Tuning an antibody against a DUF7668 domain

The target is a DUF7668 domain-containing protein from the Microgenomates group, and the sequence used here may be just one domain of it. The antibody's site spans strands, loops and parts of helices, mixing exposed aspartates with hydrophobic residues.

The target sequence: MDNQTFEQIKKATREVEIALVNGDYISVDSSARKSRLTGEEIKNAIDKYGGKLSLSPESTYNNIYTIEIENSNPKAWAVDLDLWTNGKLSDLTAQLTVVAEERGFIGLIDDIHVL

The starting antibody Fv: VH: QVQLVQSGAEVKKPGSSVKVSCKASGGTFSKLTIGWVRQAPGQGLEWVGSVIIIYDLTNYARKFQGRVTITADKSSNIAYMELTSLRFEDTAVYYCARLLRGEPENGVRRNSFILDVWGQGTTVTVSS VL: QSALTQPPSASGSPGQSVTISCTGTYNDPGLLRFVSWYQQHAGKVPKLMIFETSKRPSGVPDRFSGSKSGNTASLTVSGLQAEDEADYYCSSYARNSRLIVFGGGTKLTVL

Modelled complex:
């Protein structure tokens, strides 16, 4: 995977993380995809745990797990974004599909869970 | 040291239900993830599903969706697996086990999942 | 159909090495990224032997080793001993289904 493509994947992933950290759960809740969690369920789980989502350190984006989805059209990648709470790595992972759309790469949330 | 002790053997009729218990001791129950694995006589290991207790989040293998319910009771430190509409092929030993995720590296979690502590197994026999 | 395929049996004589394979049957971004191996003696609960493809838990002899090449993971048992006779299961995480999967198992016989 070339460096330009990986940078676009990171950007799309970062936009999803920022939306989650800012509590914009409506923009990340995709009813067109089968998700285990709604934005409300994510919020409730974090509130119950006693933490607040925080941005991951920039260095983690160089290590995010990214793999191309074979025969995808448009091109797409499976991306695992590990979530942070109170400045520390949490048990939650946001599993994304990043899609190379004509107007830019878009991150879609497939699920958010520990397993 | 976490230990898992399961309920005793069950004999059930087709169409009925079974609820297997898994009592945990020696750790903080709410921090556990409990997985369930079954093994039919002479057959291999088969994933049933899990519960992440602190989040009350479940995951079920497709084969069991609609028939299995996995729960955890924090007040008693017992996890349960209930399987309904039992069939002859549900005859198996059902194990609970502690599910661990691999330690993070470079600030990134790993999907290296292991089952390191196992219950003794519960034999469920479905017969008419 | 299991997502992971293992040979149903393997055998070797004492002192030899035996390798058991575990091959992914369909594309999944997480499948075979990390592989675990379990040993199960007859009538006993399974025991974790290898995790993260090649790492050994404390107490597992170094004659058990794991590796991966392409779409196939391998468990190698060197210096084969009579007590190694058991069933062996590979396991991995299928990312798209969010599930733990097991191979069908390999019965290892020590001749």
């Amino acid at each position: 995977m070339d460096n330009q493509t990986f940078e676009q994947i990171k950007k799309a992933t970062r936009e999803v993380e920022i939306a989650l950290v800012n509590g914009d759960y409506i923009s990340v809740d995709s009813s067109a995809r089968k998700s285990r969690l709604t934005g409300e369920e994510i919020k409730n789980a974090i509130d119950k745990y006693g933490g607040k989502l925080s941005l991951s350190p920039e260095s983690t984006y160089n290590n995010i797990y990214t793999i191309e989805i074979e025969n995808s059209n448009p091109k797409a990648w499976a991306v695992d974004l590990d979530l942070w709470t109170n400045g520390k790595l949490s048990d939650l992972t946001a599993q994304l599909t990043v899609v190379a759309e004509e107007r830019g790469f878009i991150g879609l949330i497939d699920d958010i869970h520990v397993l | 040291q976490v230990q898992l002790v399961q309920s005793g053997a069950e004999v059930k009729k087709p169409g009925s239900s079974v609820k297997v218990s898994c009592k945990a001791s020696g750790g903080t129950f709410s921090k556990l993830t409990i997985g369930w694995v079954r093994q039919a006589p002479g057959q291999g290991l088969e994933w049933v599903g899990s519960v992440i207790i602190i989040y009350d989040l479940t995951n079920y293998a497709r084969k069991f969706q609609g028939r299995v319910t996995i729960t955890a009771d924090k007040s008693s430190n017992i996890a349960y697996m209930e399987l309904t509409s039992l069939r002859f092929e549900d005859t198996a030993v059902y194990y609970c086990a502690r599910l661990l995720r691999g330690e993070p590296e470079n600030g990134v979690r790993r999907n290296s999942f292991i089952l390191d502590v196992w219950g003794q197994g519960t034999t469920v026999t479905v017969s008419s | 159909q299991s997502a992971l395929t293992q040979p149903p049996s393997a055998s070797g004589s004492p002192g030899q090495s035996v390798t058991i394979s575990c091959t992914g049957t369909y594309n999944d971004p997480g499948l075979l990224r990390f592989v675990s191996w379990y040993q199960q003696h007859a009538g006993k609960v399974p025991k974790l032997m290898i995790f993260e493809t090649s790492k050994r838990p404390s107490g597992v002899p170094d004659r058990f080793s794991g590796s991966k090449s392409g779409n196939t993971a391998s468990l190698t048992v060197s210096g084969l001993q009579a007590e190694d006779e058991a069933d062996y299961y590979c396991s991995s995480y299928a990312r798209n289904s969010r599930l733990i999967v097991f191979g069908g198992g390999t019965k290892l016989t020590v001749l």

Numbering runs sequentially along each chain, without an antibody numbering scheme. All structures and binding outcomes here come from computation, and none has been measured. Each candidate is made from, and compared with, the best design so far, called the reference.

What happens with heavy-chain L32Y? This CDR-H1 leucine has no steady contact with the target. The result is a predicted loss, and the candidate has no reliable pose. The contacts don't explain why.

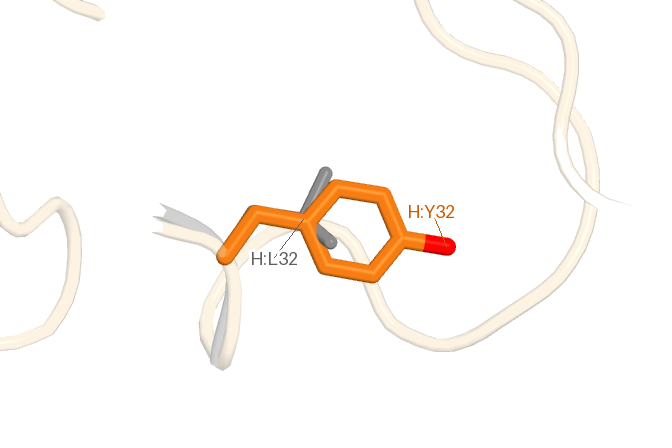
Heavy-chain L32Y has no target residue near enough to draw; in the close-ups, old side chains are gray, new ones orange and target residues blue. In every panel, a dashed line is a polar contact in that particular model; a bond that most other predictions lack is treated as absent in the text.

How do heavy-chain L57M and T58V fare together? Neither original CDR-H2 residue keeps in contact with the target. Predicted binding is improved, and the pair enters the reference. M57 now rests against target K48 and V114, while V58 stays out of contact. Methionine's longer, flexible side chain probably reaches nonpolar surface that leucine misses, though the mutations are not tested separately.

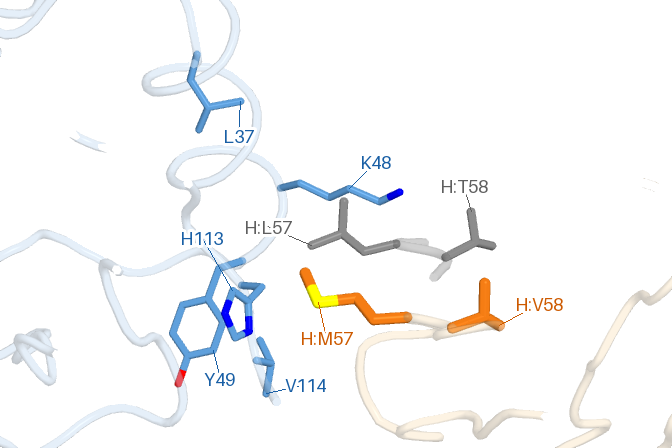
Heavy-chain L57M and T58V, with target L37, K48, Y49, H113 and V114.

What about heavy-chain T33E and N106S with light-chain R98S? T33 grazes target L115, N106 lies against target N63, and R98 forms a salt bridge with target D111 while leaning on H113. The predicted loss is large, with no dependable pose. Serine cannot replace arginine's charge pairing, a plausible cause, but any of the three could contribute.

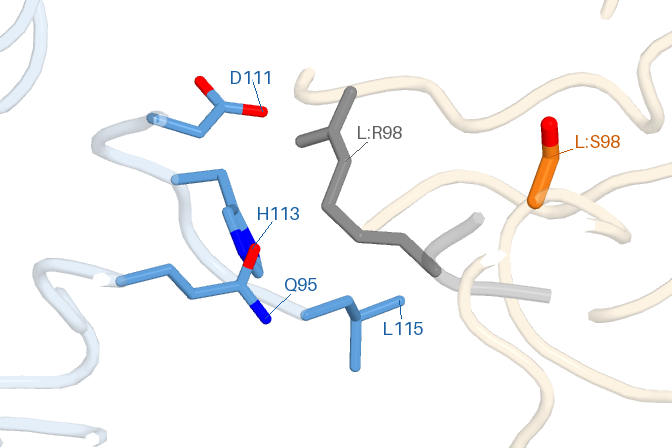
Light-chain R98S, with target Q95, D111, H113 and L115.

What does heavy-chain N111F do? In the reference, this CDR-H3 asparagine hydrogen-bonds to target D80. The mutation is expected to reduce affinity, and no convincing pose emerges. Phenylalanine cannot make that bond, and its bulky nonpolar ring is probably a poor neighbor for a carboxylate.

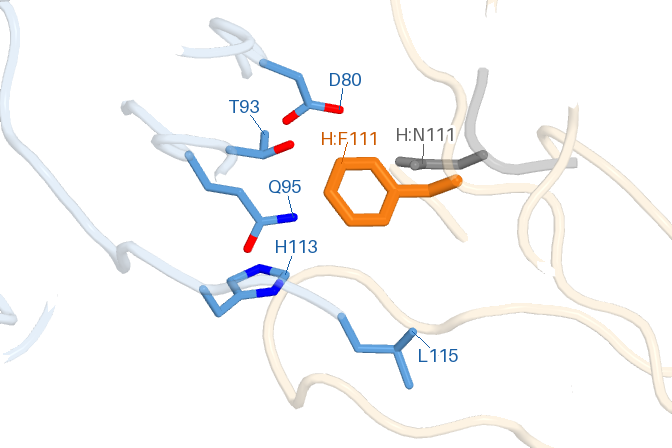
Heavy-chain N111F, with target D80, T93, Q95, H113 and L115.

Where do heavy-chain Y55W and L99T plus light-chain R95N lead? Y55 hydrogen-bonds to target Y49 and D91 and contacts V114, while L99 brushes target L115. R95 pairs with target D80 and hydrogen-bonds to V79, Q95 and L96. Predicted binding is sharply reduced, and the pose is uncertain. Tryptophan lacks tyrosine's hydroxyl and asparagine lacks arginine's reach and charge, so both may disrupt polar contacts.

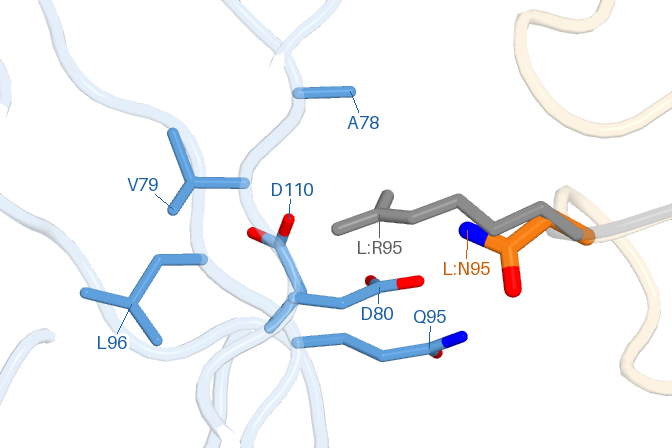
Light-chain R95N, with target A78, V79, D80, Q95, L96 and D110.

What comes of heavy-chain I52V, V58T and R109H? I52 sits against target V114 and L115, and V58, here reverting to threonine, has no stable contact. R109 contacts target D82, L89 and S90 and forms a salt bridge with D91. This is a large predicted gain, and all three mutations carry forward. V52 keeps the same partners. H109 retains the backbone hydrogen bonds with target D82 and S90 and the packing against D82 and L89, but gives up D91. Heavy-chain M57 also reaches target Y49. Smaller side chains may let the loops settle more closely, although no single mutation can take the credit.

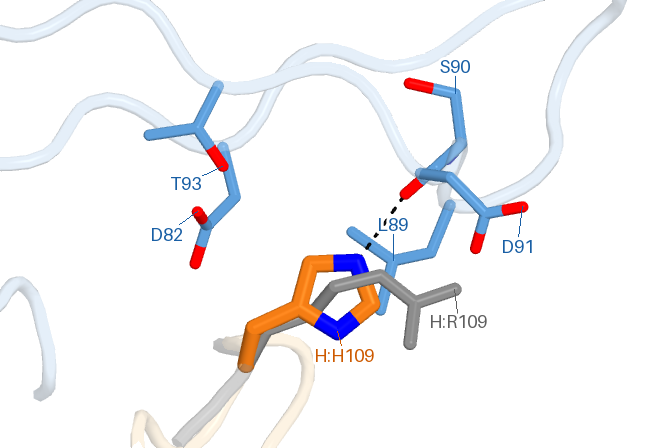
Heavy-chain R109H, with target D82, L89, S90, D91 and T93.

How does reverting with heavy-chain M57L and H109R work alongside light-chain R33K? M57 touches target K48, Y49 and V114, H109 engages target D82, L89 and S90, and R33 lies against target Y65. The combination is expected to reduce affinity. K33 still meets Y65 and R109 regains the D91 salt bridge, but L57 keeps only V114. Elsewhere, heavy-chain V108 gains target T60 and heavy-chain R101 loses target L115. The lost packing may outweigh the restored charge pair.

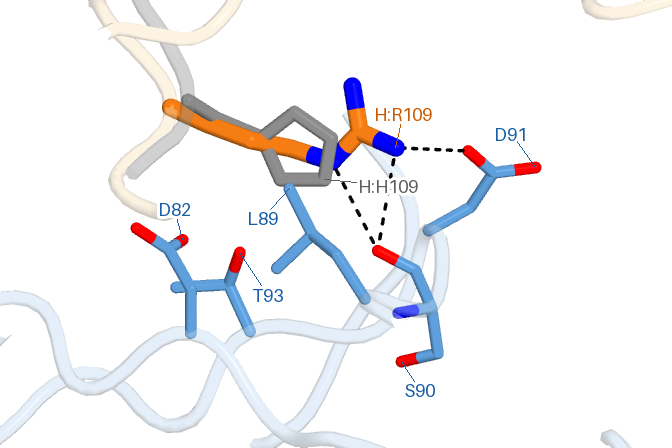
Heavy-chain H109R, with target D82, L89, S90, D91 and T93.

What is the effect of light-chain R95K alone? The CDR-L3 arginine forms a salt bridge with target D80, hydrogen-bonds to the V79 backbone, and both packs against Q95 and bonds to it through its own backbone. Predicted binding is greatly reduced, with no reliable pose. Since lysine keeps the positive charge, the site likely depends on arginine's reach and its flat guanidinium group, which can donate hydrogen bonds in several directions.

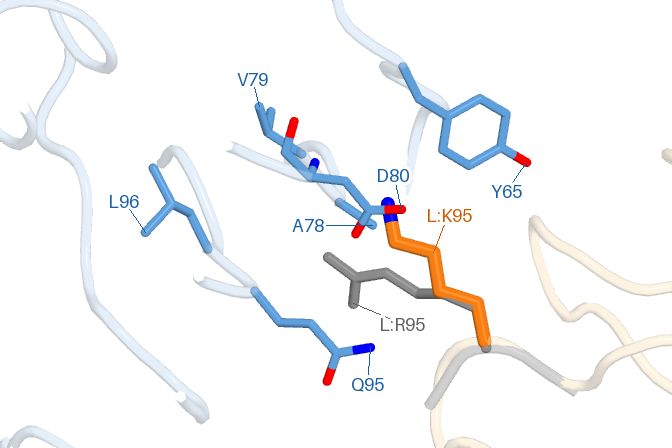
Light-chain R95K, with target Y65, A78, V79, D80, Q95 and L96.

What follows from heavy-chain M57K and N106S? M57 lies across target K48, Y49 and V114, and N106 meets target N63. A large predicted loss follows, and the candidate cannot be placed with confidence. Lysine would bring a positive charge to a nonpolar contact beside target K48, which may be unfavorable, but the shorter serine could matter too.

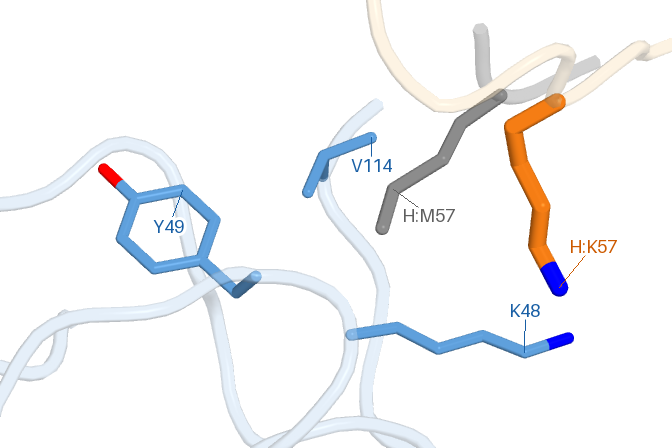
Heavy-chain M57K, with target K48, Y49 and V114.

How does heavy-chain G107I combine with light-chain R95D? G107 skims target T60, W84 and L89, while R95 holds target V79, D80 and Q95. The pair is expected to reduce affinity substantially and gives no trustworthy pose. Aspartate would likely repel target D80, and isoleucine may crowd a spot that suits glycine.

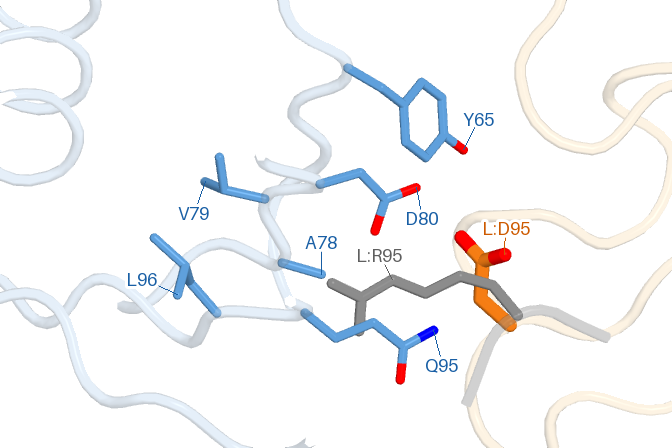
Light-chain R95D, with target Y65, A78, V79, D80, Q95 and L96.

And heavy-chain V108F with light-chain R95Q? V108 rests on target N63, and R95 has the same network around target D80. Predicted binding is much reduced, again without a well-defined pose. Glutamine can hydrogen-bond but cannot form the salt bridge, consistent with a need for arginine. The larger ring at heavy-chain 108 may add to the loss.

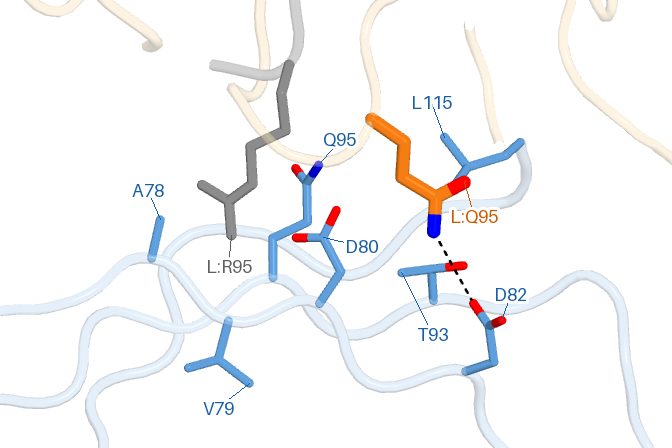
Light-chain R95Q, with target A78, V79, D80, D82, T93, Q95 and L115.

Does heavy-chain I54K make a difference? This CDR-H2 isoleucine has no lasting target contact. It brings a predicted gain and joins the reference. The lysine makes no steady contact either, so the contacts offer no explanation. Long-range attraction to the acidic target is one possibility.

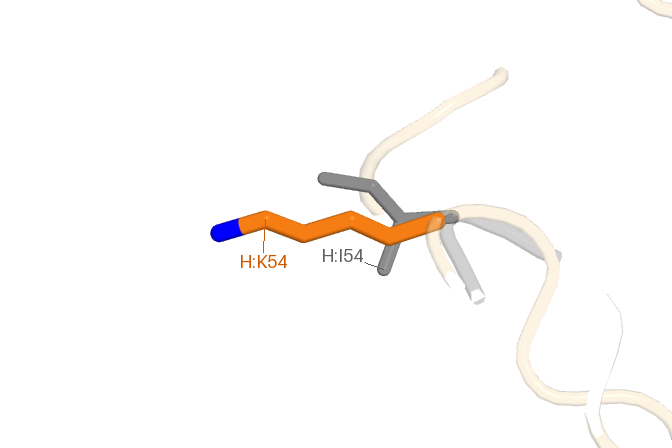
Heavy-chain I54K, with no target residue near enough to draw.

What do heavy-chain H109Y and light-chain N27R produce? H109 engages target D82, L89 and S90, while N27 only grazes target E70. The outcome is a predicted loss. Y109 keeps histidine's contacts, adding packing against S90 and a hydrogen bond to D91, and R27 still just brushes E70. Heavy-chain R101 gains a salt bridge with target D82 and light-chain R98 reaches target L115, but heavy-chain N106 leaves target N63. The larger ring may shift CDR-H3, though the contacts give no clear cause.

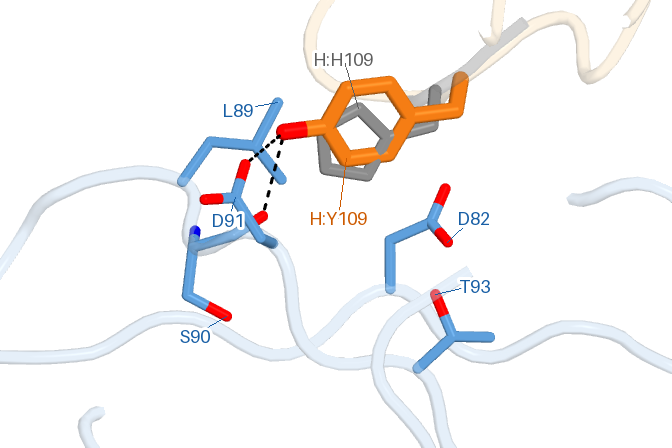
Heavy-chain H109Y, with target D82, L89, S90, D91 and T93.

How do heavy-chain V52I and R101Y fare with light-chain R98G? V52 contacts target V114 and L115, R101 rests on target L115, and R98 pairs with target D111 and lies against H113. The model predicts a large loss and finds no firm pose. As with serine earlier, glycine removes the D111 salt bridge, a likely contributor, although neither substitution is tested alone.

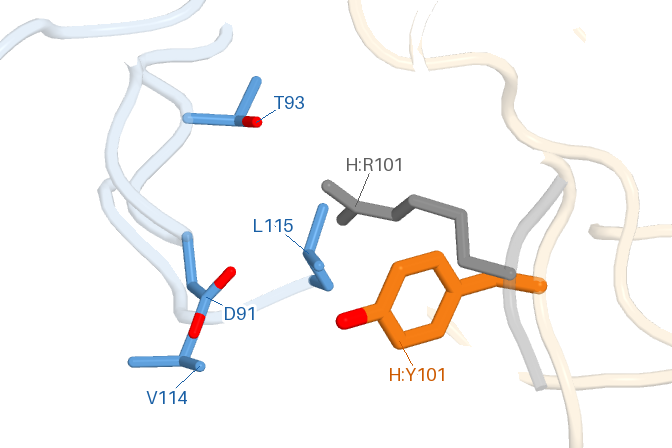
Heavy-chain R101Y, with target D91, T93, V114 and L115.

What does heavy-chain G107D do by itself? The CDR-H3 glycine lightly touches target T60, W84 and L89. Predicted binding is strongly reduced. D107 finds no steady partner, and neighboring V108 loses target N63. Heavy-chain R101 gains a salt bridge with target D82, while light-chain R95 adds packing on target D80 and trades its hydrogen bond with Q95 for one with L96. The loop probably needs glycine's small size or flexibility, which would also fit the isoleucine result.

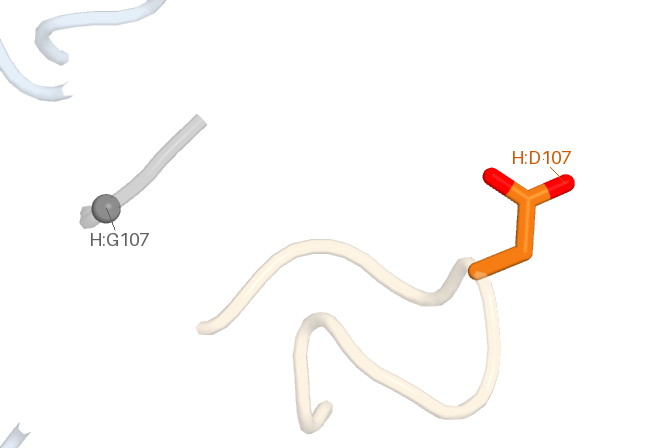
Heavy-chain G107D, with no target residue near enough to draw.

What if heavy-chain N106H accompanies G107D? N106 sits against target N63, and G107 skims target T60, W84 and L89. This too is a large predicted loss. Neither new residue holds a contact, and heavy-chain Y55, P104 and V108 lose their packing on target V114, L89 and N63, respectively. Heavy-chain R110 picks up target D82 and S90, suggesting a rearranged loop. G107D alone already brings a large predicted loss, so histidine's share is unclear.

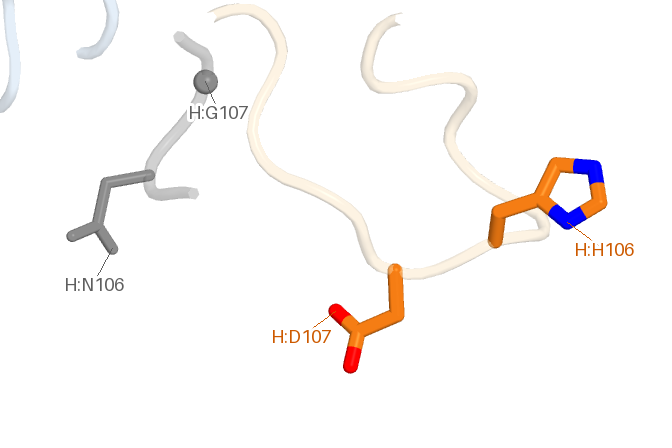
Heavy-chain N106H and G107D, with no target residue near enough to draw.

The best design overall carries heavy-chain I52V, I54K, L57M and R109H, with the light chain unchanged. It shows a large predicted gain over the start, and its interface is modelled with confidence.

Its sequence: VH: QVQLVQSGAEVKKPGSSVKVSCKASGGTFSKLTIGWVRQAPGQGLEWVGSVVIKYDMTNYARKFQGRVTITADKSSNIAYMELTSLRFEDTAVYYCARLLRGEPENGVHRNSFILDVWGQGTTVTVSS VL: QSALTQPPSASGSPGQSVTISCTGTYNDPGLLRFVSWYQQHAGKVPKLMIFETSKRPSGVPDRFSGSKSGNTASLTVSGLQAEDEADYYCSSYARNSRLIVFGGGTKLTVL

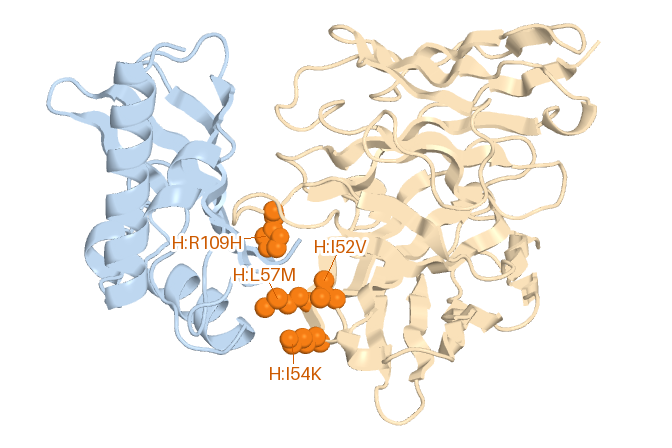
The final complex, with the target in pale blue, the antibody in pale orange and side chains that differ from the start as orange spheres.

So what does this target want? The predictions favor arginine at light-chain 95, facing target D80, where even lysine falls far short. Light-chain R98 against target D111 and H113 also looks worth keeping, though that evidence comes from combined mutations. Light-chain P29 and R33 cover the surface around target Y65.

Around target V114 and L115, the favored design packs heavy-chain V52, M57, R101 and F113, while light-chain Y93 bonds to the L115 backbone. Heavy-chain Y55 supplies a ring and a hydroxyl for target Y49 and D91, and lysine is preferred over isoleucine at heavy-chain 54 despite making no steady contact.

In CDR-H3, the predictions favor a compact histidine at 109 beside target D82, L89 and S90, glycine at 107, the polar N111, and keeping N106 and V108 against target N63. They argue against aspartate at heavy-chain 107, aromatic rings like those tried at heavy-chain 32 and 111, and adding contacts for their own sake: a new salt bridge can come with weaker predicted binding when packing is lost elsewhere.